Client: The target is a SinR family protein from Phyllobacteriaceae, possibly just one domain of it: MIIYAVLPETDSPALDGRIFELFQGNCRKIGVGQWLIAANLTVQGVTELIGVDKGTYGRTVVVGVESYYGWHLKDVWDWIALKRGQP

The starting binder is a nanobody: EVQLVESGGGLVQAGGSLRLSCAASGFSIIGGVAYWYRQAPGKEREWVAAISSSSITLYADSVKGRFTISRDNSKNTVYLQMNSLKPEDTAVYYCNVDKQRRPGVVDSYWGQGTQVTVSS

Modelled complex:
């Protein structure tokens, strides 16, 4: 699957609930206002289905993850590797 | 008058099929995102399926492979084909269409629901 980061300007419980509702099993909140989603969708499809493009959750951008590196909990790295390997 | 009307619900035996329709009037579904939700007695409403304005689809895990959402913009209608029905699918099914009227303003349209009952 393709990994997307959902990047709201401010933390939004409504956006959290929406992401979890649509992508349960294929999403992970990794910090305040920091979401990863795994999907076989275009970035436009992800934004439209959540409602990001409609301004429902304030200023928000969704980006495709081509590469990643950093320092975080091991299970986050394991989750990304697992989901990228899924069809 | 602006409305969404669901139809096609009813009583069906487990393993059977139903096709729900959600007909819009007073506005066009073109450019909108459509959703199906369901609510079983004593439970919270749950999301079932979504279809984008360009027909990109997404399904809840509980229905994936059994249910198919579709849209026919020329008929101003959203569909939910439900196959291999289980008693756990028994619920009132609601159609929802979200459409942007202008930047930052979203009109959210809801139907009144249609009952689906799956007997064993």
């Amino acid at each position: 699957m393709i990994i997307y980061a959902v990047l709201p300007e401010t933390d939004s419980p409504a956006l959290d609930g929406r992401i979890f509702e649509l992508f349960q099993g294929n999403c992970r909140k990794i910090g305040v206002g920091q979401w990863l989603i795994a999907a076989n969708l275009t970035v436009q499809g992800v934004t439209e289905l959540i409602g990001v493009d409609k301004g429902t959750y304030g200023r928000t951008v969704v980006v495709g993850v081509e590469s990643y590196y950093g320092w975080h909990l091991k299970d986050v790295w394991d989750w990304i590797a697992l989901k990228r390997g899924q069809p | 008058e602006v409305q969404l009307v669901e139809s096609g619900g009813g009583l069906v035996q487990a393993g059977g099929s139903l096709r729900l329709s959600c007909a819009a009037s007073g506005f066009s579904i073109i450019g909108g995102v459509a959703y199906w939700y369901r609510q079983a007695p004593g439970k919270e409403r749950e999301w079932v399926a979504a279809i984008s304005s360009s027909s990109i689809t997404l399904y809840a895990d509980s229905v994936k492979g059994r249910f198919t959402i579709s849209r026919d913009n020329s008929k101003n209608t959203v569909y939910l084909q439900m196959n291999s029905l289980k008693p756990e699918d028994t619920a009132v099914y609601y159609c929802n269409v979200d459409k942007q009227r202008r930047p930052g303003v979203v009109d959210s349209y809801w139907g009144q629901g249609t009952q689906v009952t799956v007997s064993s």

Where do they meet?

Consultant: The site spans the target's helical residues R18, E21, L22, F23, E48, L49 and K54, plus nearby loops. The nanobody uses all three binding loops (CDRs) and framework residues Y37 and W47. Numbering is sequential along each chain, and every replacement is in the binder. All structures and binding outcomes here are computed, not measured.

Client: The first trial is G32A, at a CDR1 glycine with no steady target contact. How does it look for binding?

Consultant: Very poor; predicted binding deteriorates sharply, and no reliable pose emerges. The contacts don't explain why. The starting sequence remains the working design.

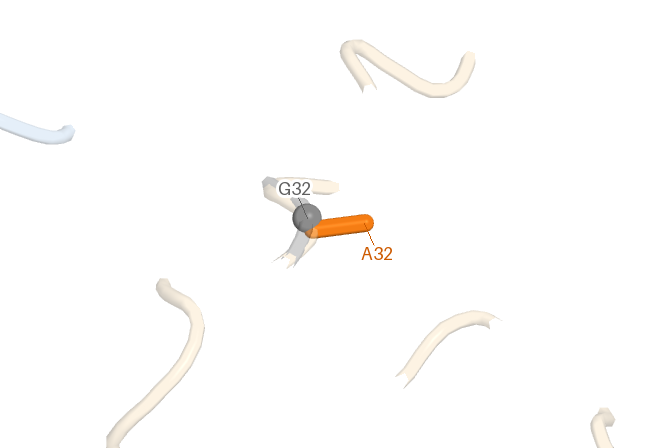
G32A overlaid on the earlier pose, with no target residue near enough to draw; close-ups show old side chains gray, new ones orange and target residues blue. In every panel, a dashed line is a polar contact in that particular model; only those that persist from model to model count as bonds in the text.

Client: Binder Y35 packs against target R18 and hydrogen-bonds to it and the L49 backbone. In CDR2, A50 grazes target L49, and S52 rests on E48 and L49. Might Y35F/A50R/S52D be expected to bind more poorly?

Consultant: Yes, far poorer binding is expected, with no dependable pose. Phenylalanine lacks the bonding hydroxyl, arginine may crowd the interface, and aspartate may repel target E48. Any could be responsible.

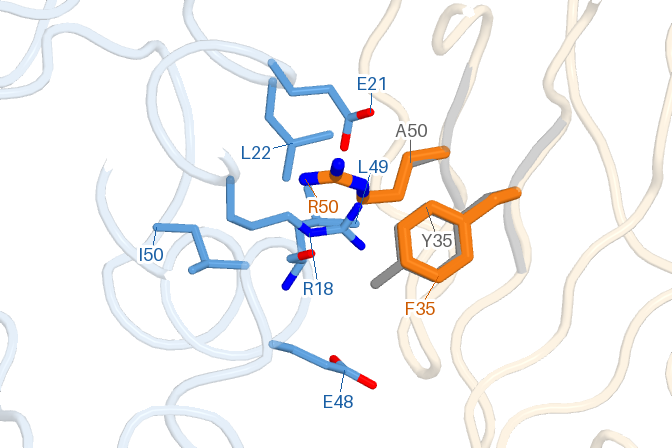
Y35F and A50R overlaid near target R18, E48 and L49.

Client: Binder S53 hydrogen-bonds to target E48, L58 packs against L22, F23 and L49, and D98 in CDR3 brushes K54. With S53T/L58R/D98E, does the binder become less sticky?

Consultant: Yes, much less sticky in the predictions, which cannot place it confidently. Putting arginine's charge on a hydrophobic patch is a plausible cause, though not isolated here.

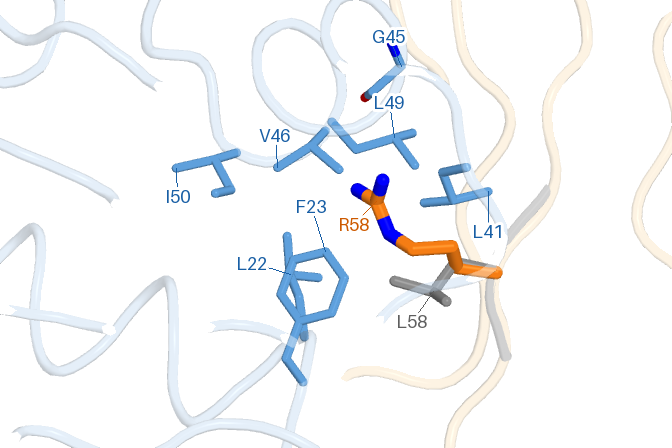
L58R overlaid near target L22, F23 and L49.

Client: How does I51V/L58F/Q100N look? Binder I51 skims target L49, L58 covers that hydrophobic patch, and Q100 leans on target K54.

Consultant: Predicted binding falls steeply, leaving no convincing pose. Phenylalanine stays hydrophobic but may be the wrong shape, and the other replacements shorten side chains. None is carried forward.

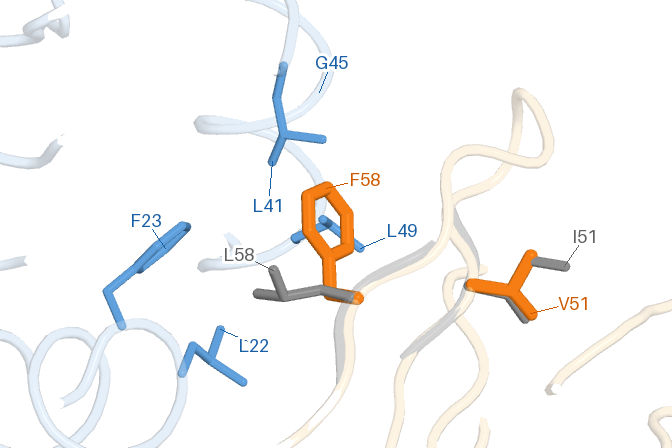
L58F and I51V overlaid near target L22, F23 and L49.

Client: Binder V33 packs against target E48, while G32 and N96 lack steady contacts. Might G32A/V33P/N96Q bind more poorly?

Consultant: No; it should bind better, and becomes the working design. Binder Q96 hydrogen-bonds to target R18, D98 gains a salt bridge to R18, and I56 and V106 settle against target L49 and T56 respectively. P33 makes only glancing contacts and A32 nothing steady. Glutamine's extra reach may help, but the credit is shared. G32A, damaging alone, is evidently tolerated in this company.

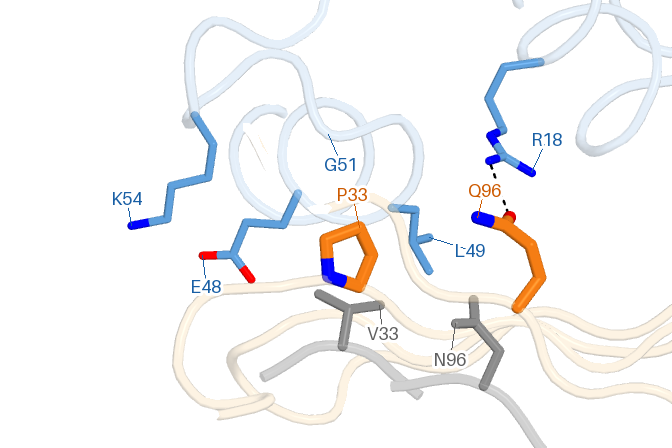
V33P and N96Q near target R18, E48, L49 and G51.

Client: V105, in CDR3, just brushes target T56. Does V105T make the binder less sticky?

Consultant: No, about equally sticky by prediction. Threonine holds no steady contact, so this similarly sized swap probably has little to gain or lose. The working design keeps valine.

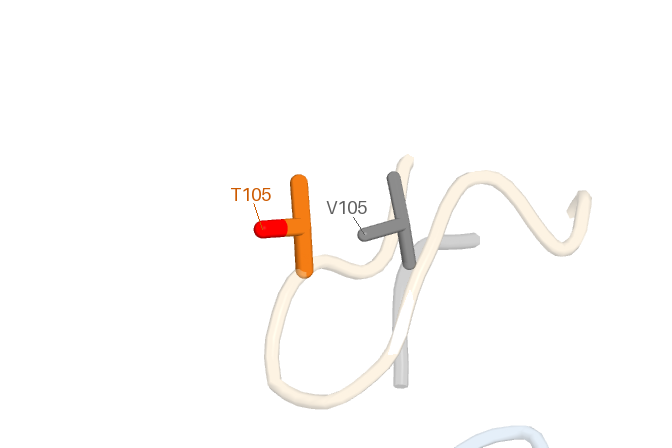
V105T, with no target residue near enough to draw.

Client: Binder G31 grazes target K54, P33 lightly touches E48, L49 and G51, and S52 packs against E48 and L49, hydrogen-bonding to E48. How does G31D/P33T/S52R look?

Consultant: Very poor; modelled binding drops heavily and the pose is uncertain. Arginine complements target E48 in charge but may not fit serine's space. The CDR1 replacements could also contribute.

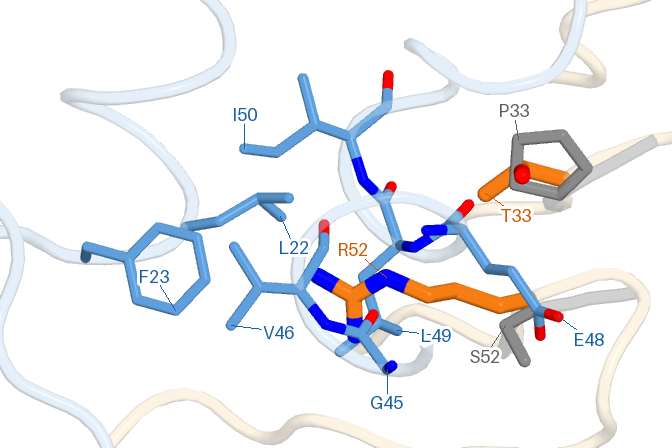
S52R and P33T overlaid near target E48, L49 and I50.

Client: Binder Y35 lies against target R18 and L22 and hydrogen-bonds to the L49 backbone. Might Y35R bind more poorly?

Consultant: Yes, much poorer binding is expected, without a trustworthy pose. The likely trouble is losing tyrosine's combination of ring and hydroxyl while adding positive charge beside target R18.

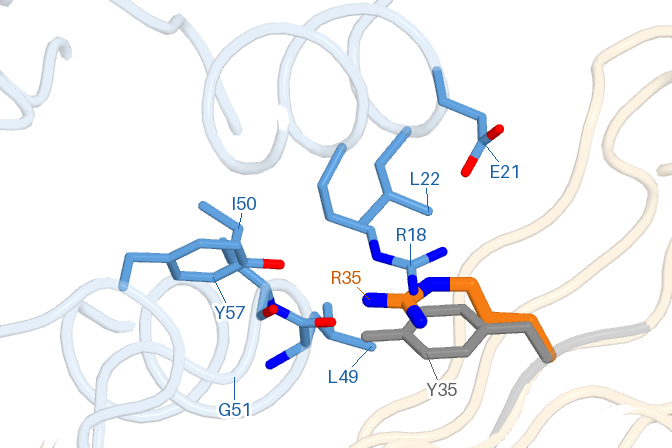
Y35R overlaid near target R18, L22 and L49.

Client: Binder S52 bonds to target E48, D98 pairs with R18, and V106 packs against T56. Does S52K/D98Q/V106H make it less sticky?

Consultant: Yes, far less by prediction, and no pose is credible. Neutral glutamine cannot form the salt bridge, and lysine may be too long for position 52, but these effects are not separated.

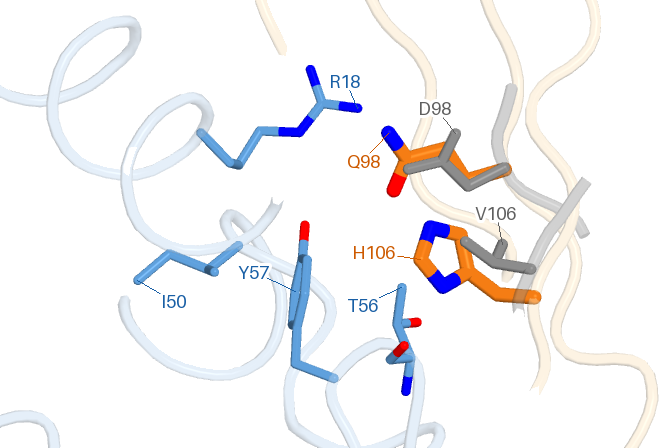
V106H and D98Q overlaid near target R18, T56 and Y57.

Client: A34, in CDR1, has no steady target contact. How does A34V look?

Consultant: Promising: predicted binding improves, and this becomes the working design. Valine makes no steady contact either, but binder P33 now packs against target G51, Y35 hydrogen-bonds to the I50 backbone, and Q100 meets T56. The larger side chain may brace the binder internally, positioning its neighbors better.

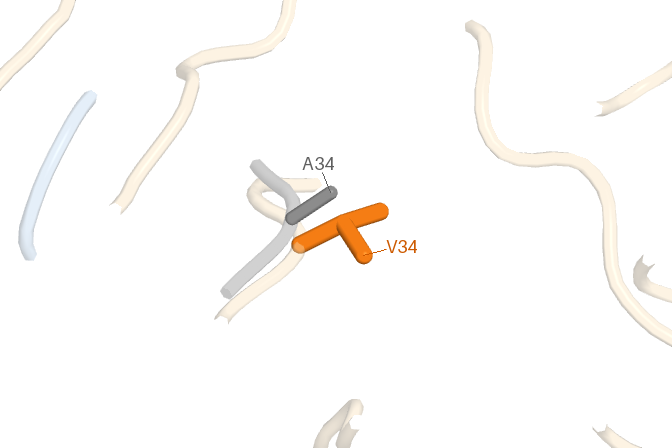
A34V, with no target residue near enough to draw.

Client: Binder D98 forms a salt bridge with target R18 and a hydrogen bond with Y57. Might D98I bind more poorly?

Consultant: Yes, it should bind far worse, and its placement is unreliable. Isoleucine can make neither interaction, which presumably explains the loss.

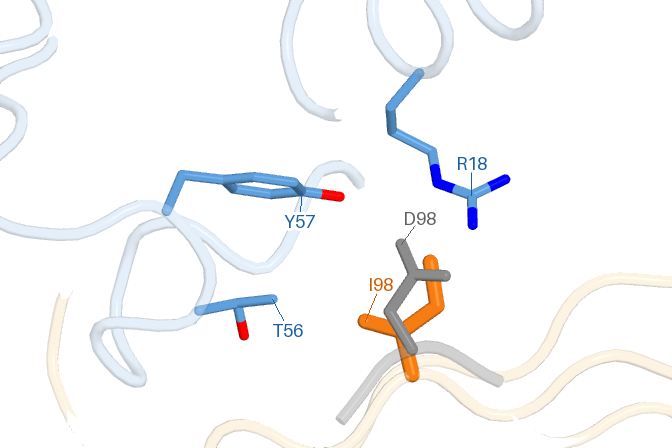
D98I overlaid near target R18, T56 and Y57.

Client: Binder Y35 touches target R18 and L22 and bonds to R18 and the L49 and I50 backbones. S53 skims target E48, D53 and K54; I56 packs against G45 and L49. Is Y35M/S53G/I56N less sticky?

Consultant: Yes, less sticky in the model, and the pose shifts. Binder M35 only packs against target L49, G53 bonds through its backbone to E48, and N56 bonds to T42 and rests on L41 and G45. Binder Q96 and D98 lose their bonds to target R18, which probably outweighs the gains. The working design stands.

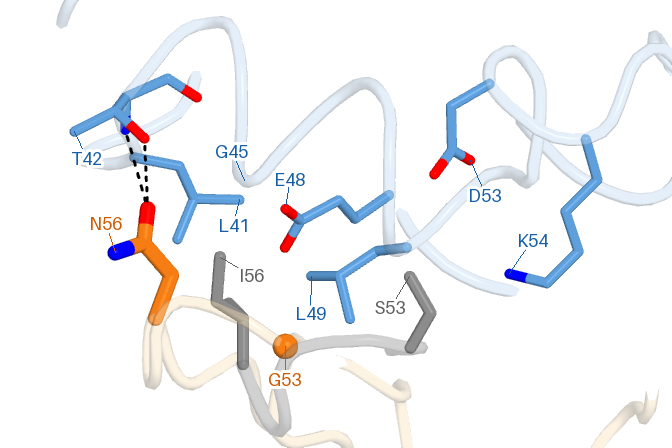
I56N and S53G near target L41, T42, G45 and E48.

Client: Binder P33 rests on target G51, V105 has no steady contact, and V106 packs against target A14, T56 and Y57. How does P33R/V105T/V106A look?

Consultant: Promising: computed binding improves, so all three enter the working design. Binder R33 packs along target L49, I50 and G51, despite lying near the like-charged R18, while T105 and A106 only graze T56. Binder S53 gains a hydrogen bond to target D53, and Q100 and G104 bond to the K54 and G55 backbones respectively. The Y35 bond to target I50 and the Q100 bond to G55 disappear. Broader packing and a resettled CDR3 may explain the gain, but no single replacement can claim it.

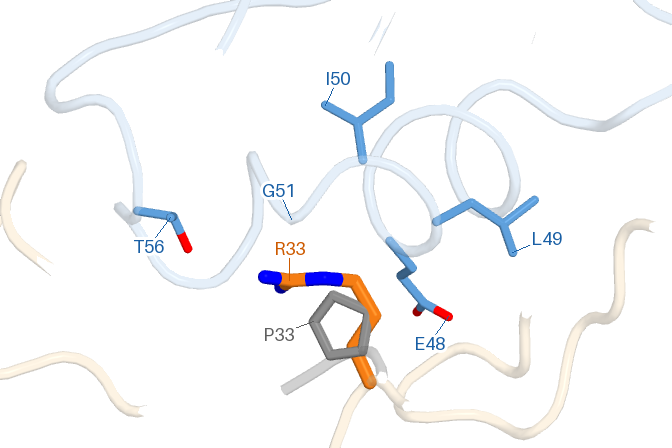
P33R near target L49, I50 and G51.

Client: Binder L58 still covers target L22, F23 and L49. Might L58H bind more poorly?

Consultant: Yes, far poorer binding is expected, with no settled pose. A flat, polar ring probably matches this greasy patch badly.

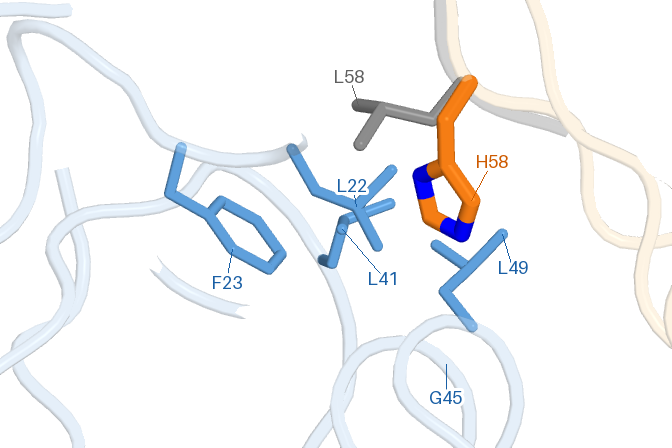
L58H overlaid near target L22, F23 and L49.

Client: And with L58S, replacing that same leucine on the patch, is the binder less sticky?

Consultant: Yes, much less by prediction, again without a reliable pose. Serine is small and polar, and probably leaves the patch uncovered. Leucine stays.

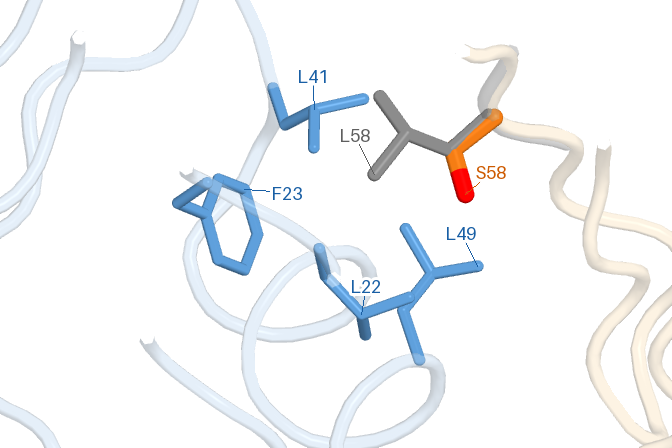
L58S overlaid near target L22, F23 and L49.

Client: How does D98R look, given that binder D98 pairs with target R18?

Consultant: Very poor; predicted binding deteriorates severely and the pose is doubtful. Reversing the charge likely turns attraction into repulsion.

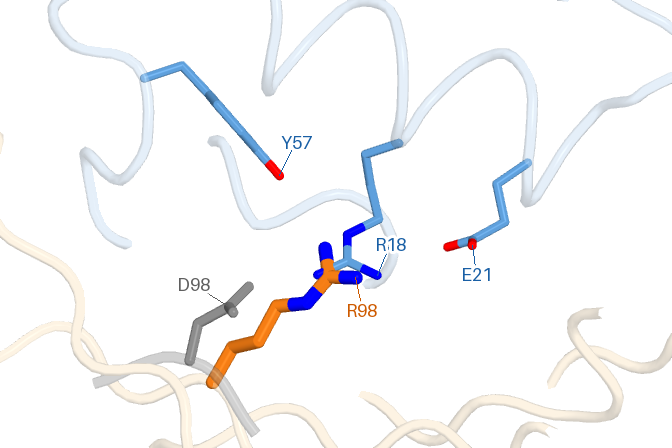
D98R overlaid near target R18, E21 and Y57.

Client: Binder V34 has no steady contact, Q100 bonds to the target's K54 backbone, and A106 brushes T56. Might V34A/Q100G/A106V bind more poorly?

Consultant: Yes, poorer binding is expected, so the working design stands. Binder G100 merely skims target K54 and T56, and A34 and V106 hold no steady contacts. Binder R33 leaves target L49, S53 loses its bond to D53, and Q96 loses its bond to R18. Undoing the helpful A34V and removing glutamine's side chain may both loosen the fit.

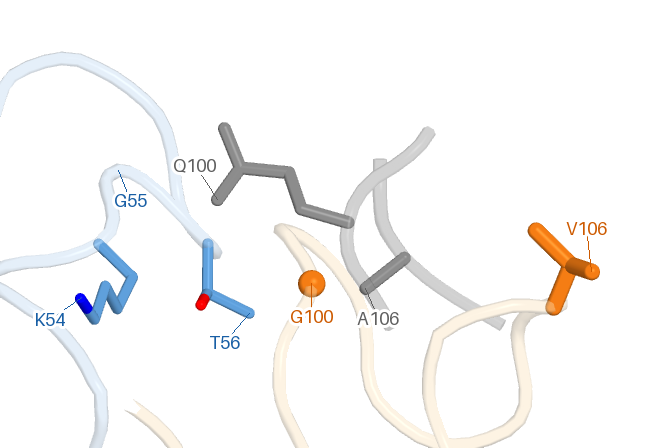
Q100G and A106V near target K54, G55 and T56.

Client: Binder Y35 contacts target R18, L22 and L49, S54 hydrogen-bonds to E48, and G104 pairs backbone to backbone with G55. Is Y35H/S54A/G104N less sticky?

Consultant: Yes, the predictions make it far less sticky and give no firm pose. Histidine lacks tyrosine's reach, alanine lacks serine's hydroxyl, and asparagine may disturb the glycine's backbone shape. Their contributions can't be separated.

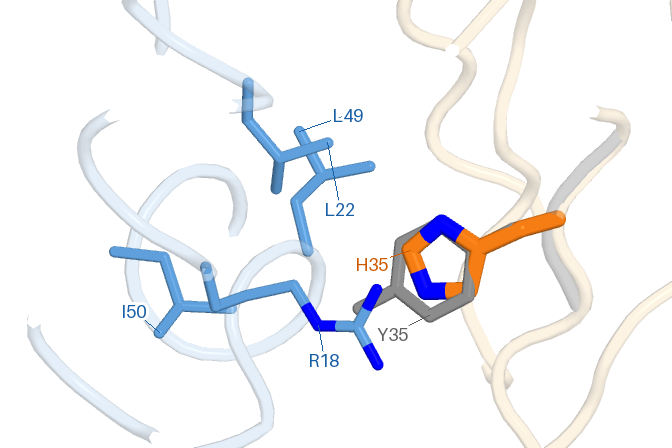
Y35H overlaid near target R18, L22 and L49.

Client: Binder Y35 keeps those same contacts, I56 packs against target G45, and D98 pairs with R18. How does Y35W/I56V/D98E look?

Consultant: Very poor; modelled binding drops sharply, with no dependable pose. Each replacement keeps its chemical class but changes size, suggesting that geometry matters here, though the culprit is unclear.

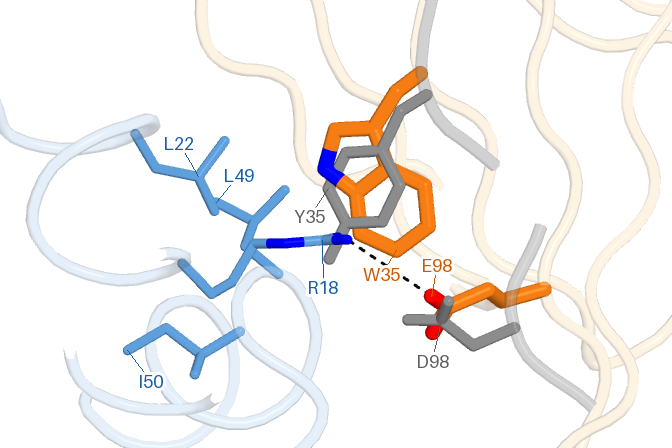
Y35W and D98E near target R18, L22, L49 and I50.

Client: Which design is best overall?

Consultant: The one carrying G32A/V33R/A34V/N96Q/V105T/V106A relative to the start: EVQLVESGGGLVQAGGSLRLSCAASGFSIIGARVYWYRQAPGKEREWVAAISSSSITLYADSVKGRFTISRDNSKNTVYLQMNSLKPEDTAVYYCQVDKQRRPGTADSYWGQGTQVTVSS

It is predicted to bind far better than the starting nanobody, with a confidently modelled interface.

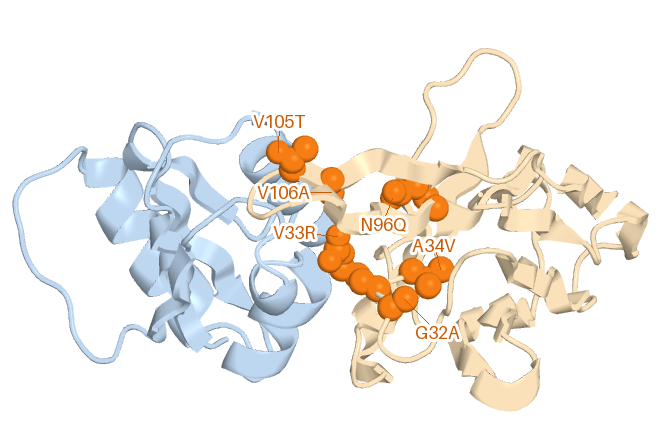
The final complex, with the target pale blue, the binder pale orange and side chains that differ from the start as orange spheres.

Client: What does this target want from a binder?

Consultant: The predictions favor surrounding target R18 with polar partners: tyrosines at binder positions 35 and 37, glutamine at 96 and aspartate at 98. They favor leucine at 58 against target L22, F23 and L49, with binder W47 alongside on E21 and L22. Small hydroxyl side chains at binder 52 to 54 suit target E48 and D53, while binder Q100 and G104 hold the backbone of target K54 and G55. Valine at binder 34 appears to help indirectly, and arginine at 33 supplies packing, though it was tried only in combination.

The clearest things to avoid are polar residues at binder 58, a hydrophobic or positive residue at 98, and arginine at 35. Every variant replacing Y35 or S52 was also predicted to bind worse, though mostly with other replacements present, so the predictions favor keeping both.